User: The target is a heavy-metal-associated domain-containing protein from Flavicella: MKKIILILLVAFSYGVSAQEVQEKSKKKKIALSVNGNCEMCKARIEKSCLKTTGVKYAQWDVNSKQLNLIFNEYKTSKDEIQQSILMVGHDVDSLTANTDSYKELHTCCQYRED

The starting binder is a nanobody: QVQLQESGGGLVQAGGSLRVSCAASGRKISYYNMAWFRQAPGKEREFLAAMTVTEKTTYGDSVRGRFTISRDYAKNSVDLQLDGLRPEDTAVYYCAATLNSKGLTKPEGYSYWGQGTQVTVSS

In silico complex, binder last:
Amino acid sequence: MKKIILILLVAFSYGVSAQEVQEKSKKKKIALSVNGNCEMCKARIEKSCLKTTGVKYAQWDVNSKQLNLIFNEYKTSKDEIQQSILMVGHDVDSLTANTDSYKELHTCCQYRED
Amino acid sequence: QVQLQESGGGLVQAGGSLRVSCAASGRKISYYNMAWFRQAPGKEREFLAAMTVTEKTTYGDSVRGRFTISRDYAKNSVDLQLDGLRPEDTAVYYCAATLNSKGLTKPEGYSYWGQGTQVTVSS
């Protein structure tokens, strides 16, 4: 009986849903949290982003740990930019850079507690 | 987003071999740490194998020496070769992917999952 009601509710609601159009933007703006502790980290993080095709702007602040990005969604994605940062040894949001990449950082740039 | 689709499951006799494949679409597999899990009815999802973006491999104790994970970048797929199959290997086999390098032997470490492929091993 409840399954029949569920089917009817789904069928009844199909006419009211607006179809969301997900449009890609040539100037997508996002902010990411990126771990790091120094101006060498700033240079590395920003260069890794800017080398990714389609990234137009990348600015990381050492005090806030915030990375502000502008990128062309037709050329790249958040996942691709995050992977570029992870590969140079920097954790991004809840994502952890692989241990080998992190250990390649200069000792004074190693921000993890060991 | 990366989308994952497993294939290659089926029925096989004990002692036999099978190759399951995980085709990725929407993104390249080179961006992700990739893994295989399985789940038998009434059991928790079990870790089988993982390969990192740097191609380091880790295997679950129950399958070490019998299963082999590999990447095929041309096909954008991650495969698991299943050798020496036993009735206890009967399960749904799942492919998983994540950008994260932490927790790679646990289901909670993975962000993207396939729908699974059934492997049945008869005695």

Where do they meet?

Reply: The site spans a target helix running through Asp79 and Met87, a loop from Leu95 to Asn98, and the helical residues Thr99 and Asp100. The nanobody's CDR1 sits by Asp79 and Glu80, CDR2 reaches Asp100, and CDR3 follows the loop. Numbering is sequential along each chain, with no antibody scheme. All structures and binding effects here come from computation, not measurement.

User: What does S101Y in CDR3 do?

Reply: This mutant is predicted to bind far more tightly and becomes the baseline. The binder's Ser101 hydrogen-bonds to the target backbone at Thr96 and Asn98. Tyr101 keeps the backbone-to-backbone bond with Thr96, adds a hydrogen bond to Gln83, and rests against Gln83, Thr96, Ala97 and Asn98. Its ring probably helps by bridging helix and loop. Elsewhere, binder Tyr31 gains a backbone hydrogen bond to target Gln83, and binder Thr54 meets target Met87.

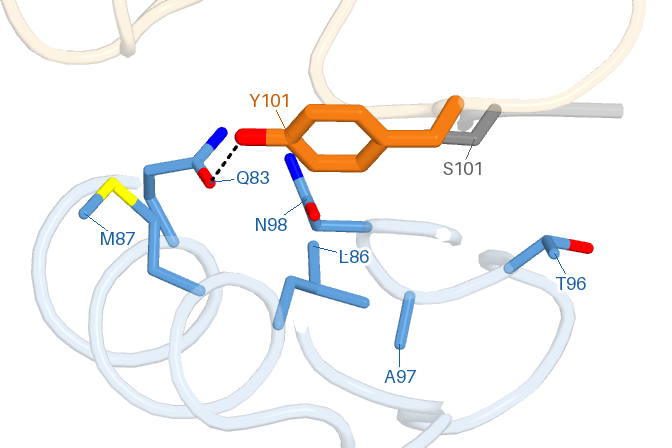
S101Y, with the old side chain gray, the new one orange, and target residues including Gln83, Thr96 and Asn98 blue. Here and below, any dashes link polar atoms that lie close in one sampled model; a bond that most other predictions lack is treated as absent in the text.

User: What about Y32W in CDR1, with N100G and P107V in CDR3?

Reply: The modelled interface improves, and all three mutations join the baseline. Trp32 lies against target Asp79 without the hydrogen bond that tyrosine makes. Gly100 gives up asparagine's packing on target Leu95 and its bond to the Thr96 backbone, while position 107 has no lasting contact either way.

Binder Arg27 trades target Ser77 for a salt bridge with Asp79, binder Leu99 trades Gln82 for a backbone hydrogen bond to Gln83, and binder Thr54 leaves Met87. The loops may be settling differently, but no single mutation can take the credit.

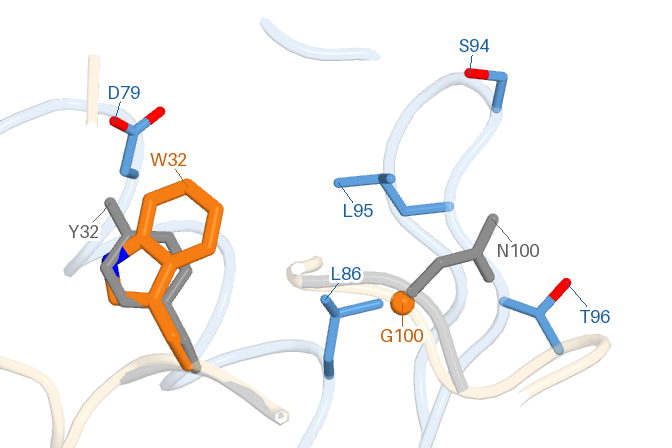
N100G and Y32W, with target Asp79, Leu86, Leu95 and Thr96.

User: How do R27Q and Y31L in CDR1 fare with K56W in CDR2?

Reply: Together they are expected to reduce affinity sharply, so the baseline stays. No reliable binding arrangement emerges, leaving the new contacts unknown. The mutations remove the positive charges that pair with target Asp79 and Asp100, as well as the ring lying on Glu80 and Gln83. This mutant cannot tell us which loss matters.

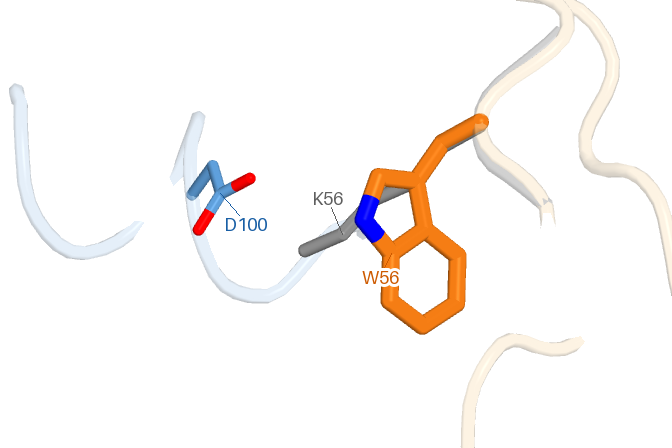
K56W laid onto the baseline pose beside target Asp100.

User: And K56L alone?

Reply: It is predicted to bind much more weakly and is dropped. The binder's Lys56 forms a salt bridge with target Asp100, which uncharged leucine cannot do. The mutant's placement is uncertain, but the result suggests that this charge pair is an anchor, and its loss could also account for the previous outcome.

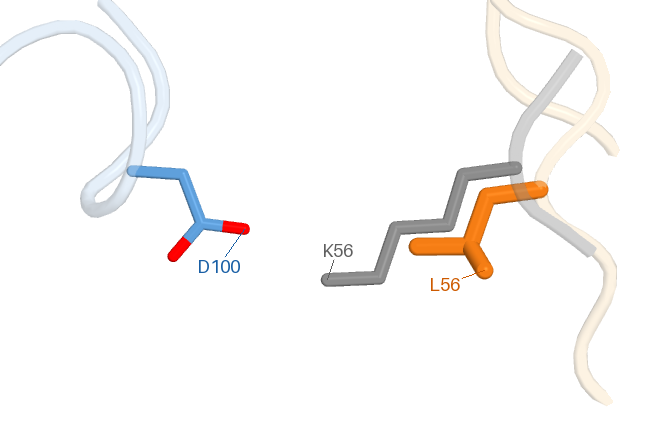
K56L beside target Asp100.

User: What happens with L99Y in CDR3?

Reply: The modelled interface deteriorates severely, and Leu99 stays. That leucine fits against target Asp79 and Leu95, with a backbone hydrogen bond to Gln83. A longer, rigid tyrosine may not fit between helix and loop, although there is no dependable structure of the mutant to confirm that.

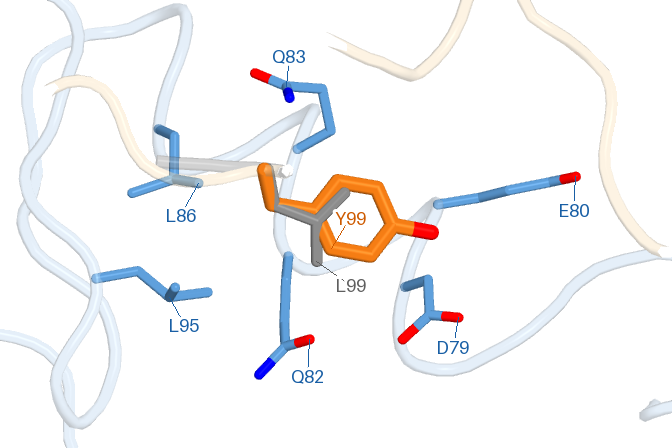
L99Y overlaid on the baseline pose, with target Asp79, Gln82, Gln83 and Leu95.

User: Suppose R27Y, Y31S and Y101W are combined.

Reply: Predicted affinity is about the same, so the baseline is unchanged. Tyr27 only grazes target Asp79, where arginine makes a salt bridge. Ser31 keeps the contact with target Glu80 and the backbone bond to Gln83, but loses the packing on Gln83. Trp101 preserves tyrosine's contacts and also reaches target Met87, while binder Trp32 gains a hydrogen bond to Asp79. Another large aromatic thus seems acceptable at 101, though gains and losses may be cancelling.

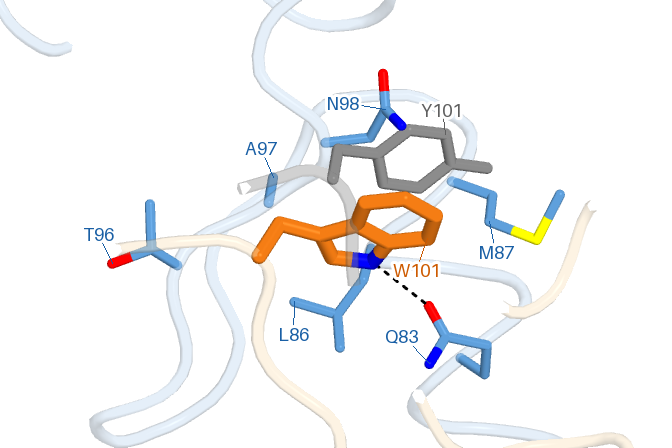
Y101W among target Gln83, Met87, Thr96, Ala97 and Asn98.

User: What does Y101V do?

Reply: It is expected to reduce affinity greatly and is not kept. The binder's Tyr101 stretches from target Gln83 to Ala97 and Asn98, whereas the valine mutant has no well-defined placement. A short, branched side chain presumably cannot cover that span, and it has no group to hydrogen-bond with Gln83.

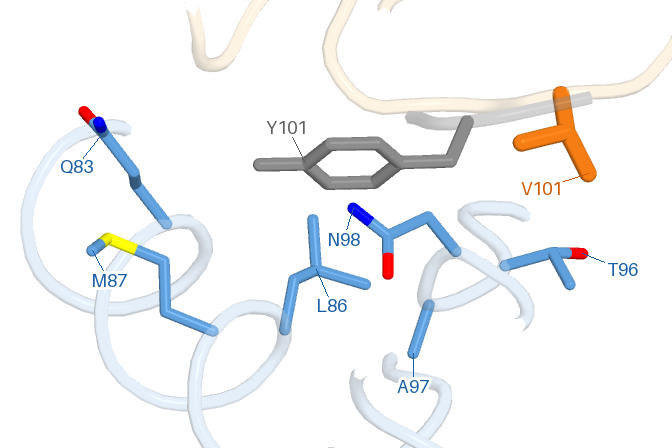
Y101V with target Gln83, Thr96, Ala97 and Asn98.

User: How about V53Y in CDR2?

Reply: This mutant is predicted to bind more weakly, so Val53 remains. Both side chains sit against target Gln83 and Met87. The mutant even adds a hydrogen bond from binder Tyr31 to target Glu80 and a contact between binder Thr54 and target Met87. The contacts therefore do not explain the decline.

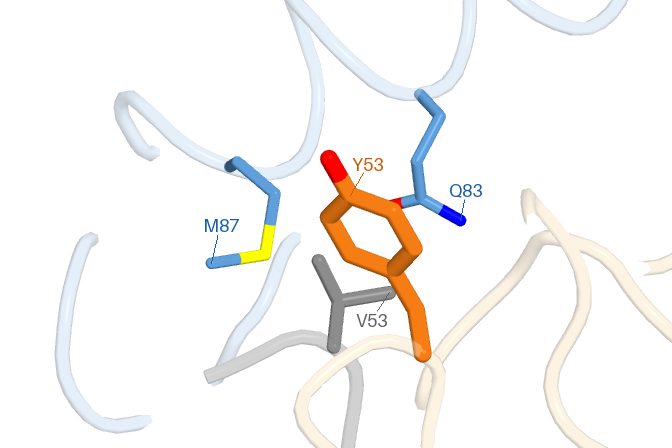
V53Y beside target Gln83 and Met87.

User: How about R27A in CDR1?

Reply: This mutation is expected to enhance affinity, and it enters the baseline. Arg27 forms a salt bridge with target Asp79, while Ala27 makes no persistent contact, so the contacts offer no explanation for the gain. Possibly, immobilizing a long, charged side chain and stripping away its water costs more than this particular bridge returns.

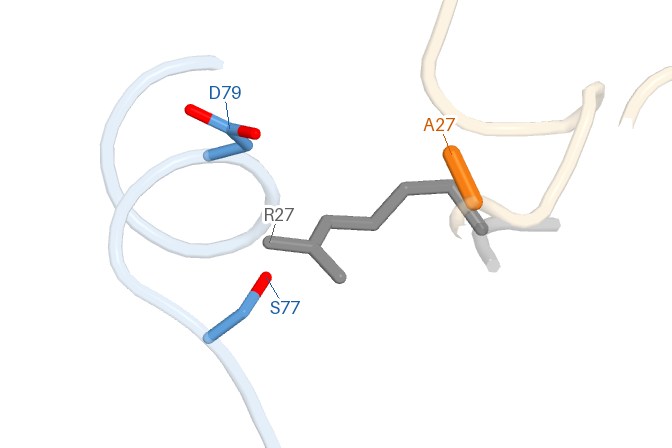
R27A with target Ser77 and Asp79.

User: What comes of Y31T, L99F and Y101R together?

Reply: The modelled interface deteriorates badly, and none is adopted. The mutations remove the rings that lie on target Glu80, Gln83, Ala97 and Asn98, and enlarge the side chain next to Leu95. No trustworthy complex shows what replaces those contacts. Phenylalanine may crowd position 99, as proposed for tyrosine, but its effect is not isolated.

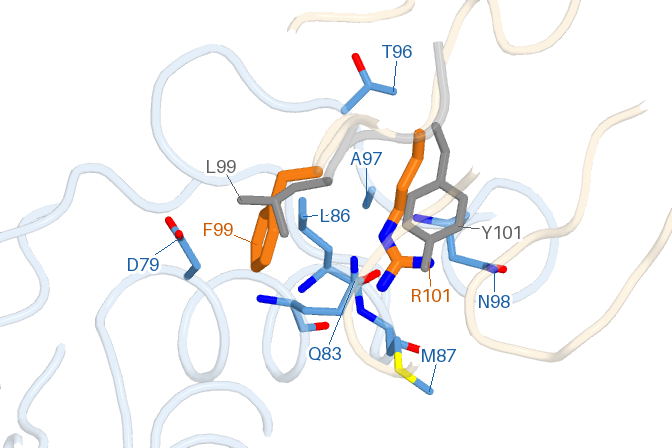
Y101R and L99F laid onto the baseline pose, with target Asp79, Gln83, Thr96 and Asn98.

User: And Y101I by itself?

Reply: Much weaker binding is predicted, and the baseline holds. Isoleucine is hydrophobic, but it lacks both tyrosine's flat face for packing on target Gln83, Ala97 and Asn98 and its hydroxyl. The mutant cannot be placed with confidence, which suggests that hydrophobicity alone is not enough here.

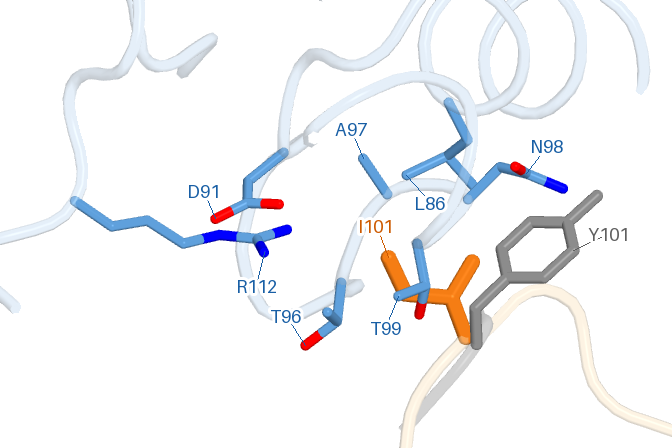
Y101I overlaid on the baseline pose, with target Leu86, Thr96, Ala97 and Asn98.

User: What if CDR3 carries L99I, G100W and Y101N?

Reply: A large reduction in affinity is expected, so the mutant is set aside. In the baseline, this stretch touches target Asp79, Gln83 and the loop from Leu95 to Asn98. The mutations move the branch point at 99, put a bulky ring in place of flexible glycine, and shorten 101. Any of these could unseat CDR3, and the new arrangement is unresolved.

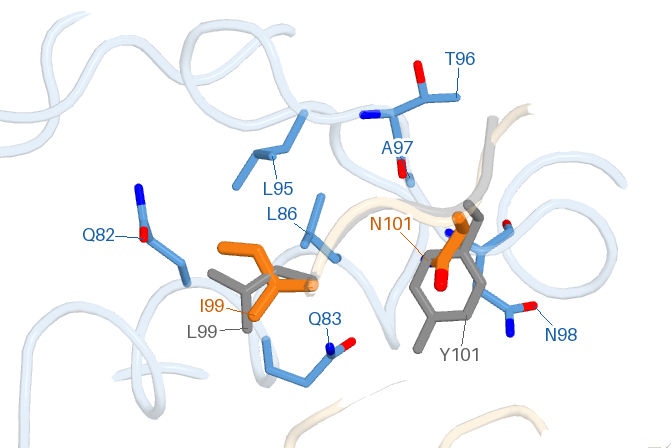
Y101N and L99I laid onto the baseline pose, with target Gln83, Leu95, Thr96 and Asn98.

User: What about Y31F, L99R and Y101W?

Reply: This combination is predicted to bind far more weakly and is not carried forward. Its contacts cannot be read reliably. Phe31 retains a ring, and Trp101 is tolerated in an earlier mutant, so suspicion falls on Arg99, which brings a charge to where leucine meets target Leu95. The nearby Asp79 does not appear to compensate, though the blame remains an inference.

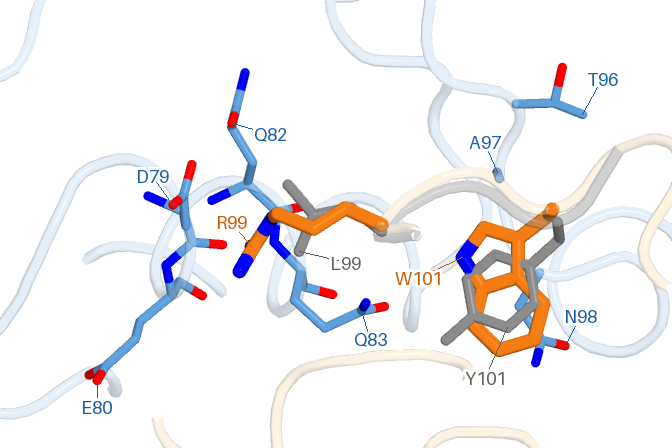
Y101W and L99R overlaid on the baseline pose, with target Asp79, Glu80, Gln83 and Asn98.

User: What does Y31S do alone?

Reply: The modelled interface deteriorates, and Tyr31 is retained. Serine still touches target Glu80 and keeps the backbone hydrogen bond to Gln83, but no longer packs against Gln83. A new hydrogen bond from binder Trp32 to target Asp79 apparently fails to make up for the ring. This hints that R27Y, Y101W or both offset a cost of serine in the earlier combination.

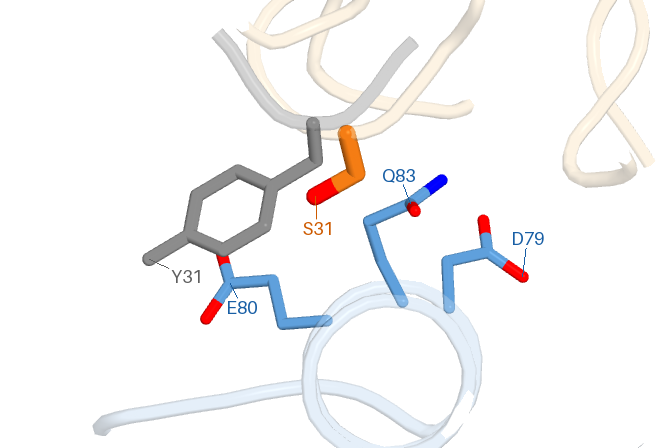
Y31S with target Asp79, Glu80 and Gln83.

User: How does Y101Q fare?

Reply: It is expected to reduce affinity steeply, leaving the baseline as it is. Glutamine could in principle hydrogen-bond to target Gln83 as tyrosine does, yet no convincing complex forms in the prediction. A flexible, polar side chain probably cannot replace the ring's packing across helix and loop.

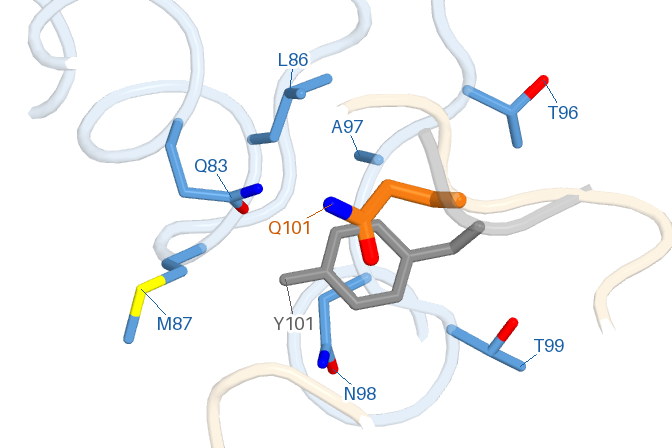
Y101Q laid onto the baseline pose, with target Gln83, Thr96, Ala97 and Asn98.

User: And Y101V, now that the baseline has Ala27?

Reply: Again the mutant is predicted to bind much more weakly, and Tyr101 stays. Its placement is as uncertain as before. The benefit of R27A does not seem to relieve the need for a side chain that spans target Gln83, Ala97 and Asn98.

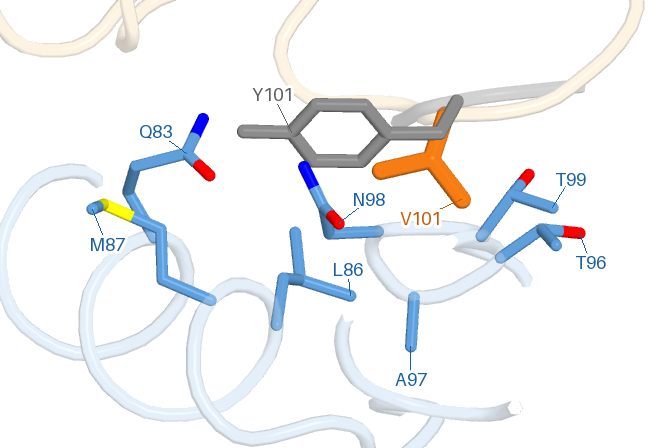
Y101V overlaid on the baseline pose, with target Gln83, Met87, Ala97 and Asn98.

User: Which design is best overall?

Reply: The one carrying R27A, Y32W, N100G, S101Y and P107V: QVQLQESGGGLVQAGGSLRVSCAASGAKISYWNMAWFRQAPGKEREFLAAMTVTEKTTYGDSVRGRFTISRDYAKNSVDLQLDGLRPEDTAVYYCAATLGYKGLTKVEGYSYWGQGTQVTVSS

It is predicted to bind far more tightly than the starting nanobody, and its interface is modelled with confidence.

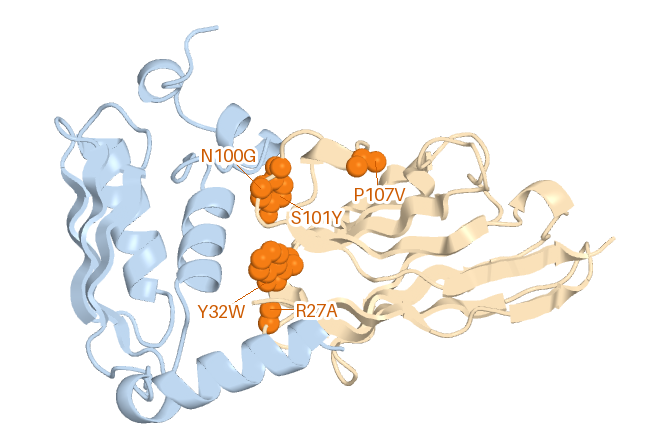
The final complex, with the target pale blue, the binder pale orange, and side chains that differ from the start as orange spheres.

User: What does this target want from a binder?

Reply: The predictions favor a CDR3 that bridges the target's helix and loop. At binder position 101, that means a large aromatic able to hydrogen-bond with target Gln83 and cover Ala97 and Asn98, while its backbone pairs with Thr96. Tyrosine has the best support, and tryptophan is plausible. At binder position 99 they favor leucine, against target Asp79 and Leu95, and at 56 a positively charged lysine facing target Asp100.

Around that core, binder Tyr31 covers target Glu80 and Gln83, and compact Val53 meets target Gln83 and Met87. Binder Trp32 and Lys102 touch target Asp79 and Thr96 respectively, though neither is tested alone.

The predictions argue against replacing the ring at 101 with an aliphatic or flexible polar side chain, enlarging 99 or 53 to tyrosine, shrinking 31 to serine, or removing the charge at 56. They also favor judging each salt bridge separately: the one to target Asp100 appears essential, while at binder position 27 alanine does better than an arginine paired with target Asp79.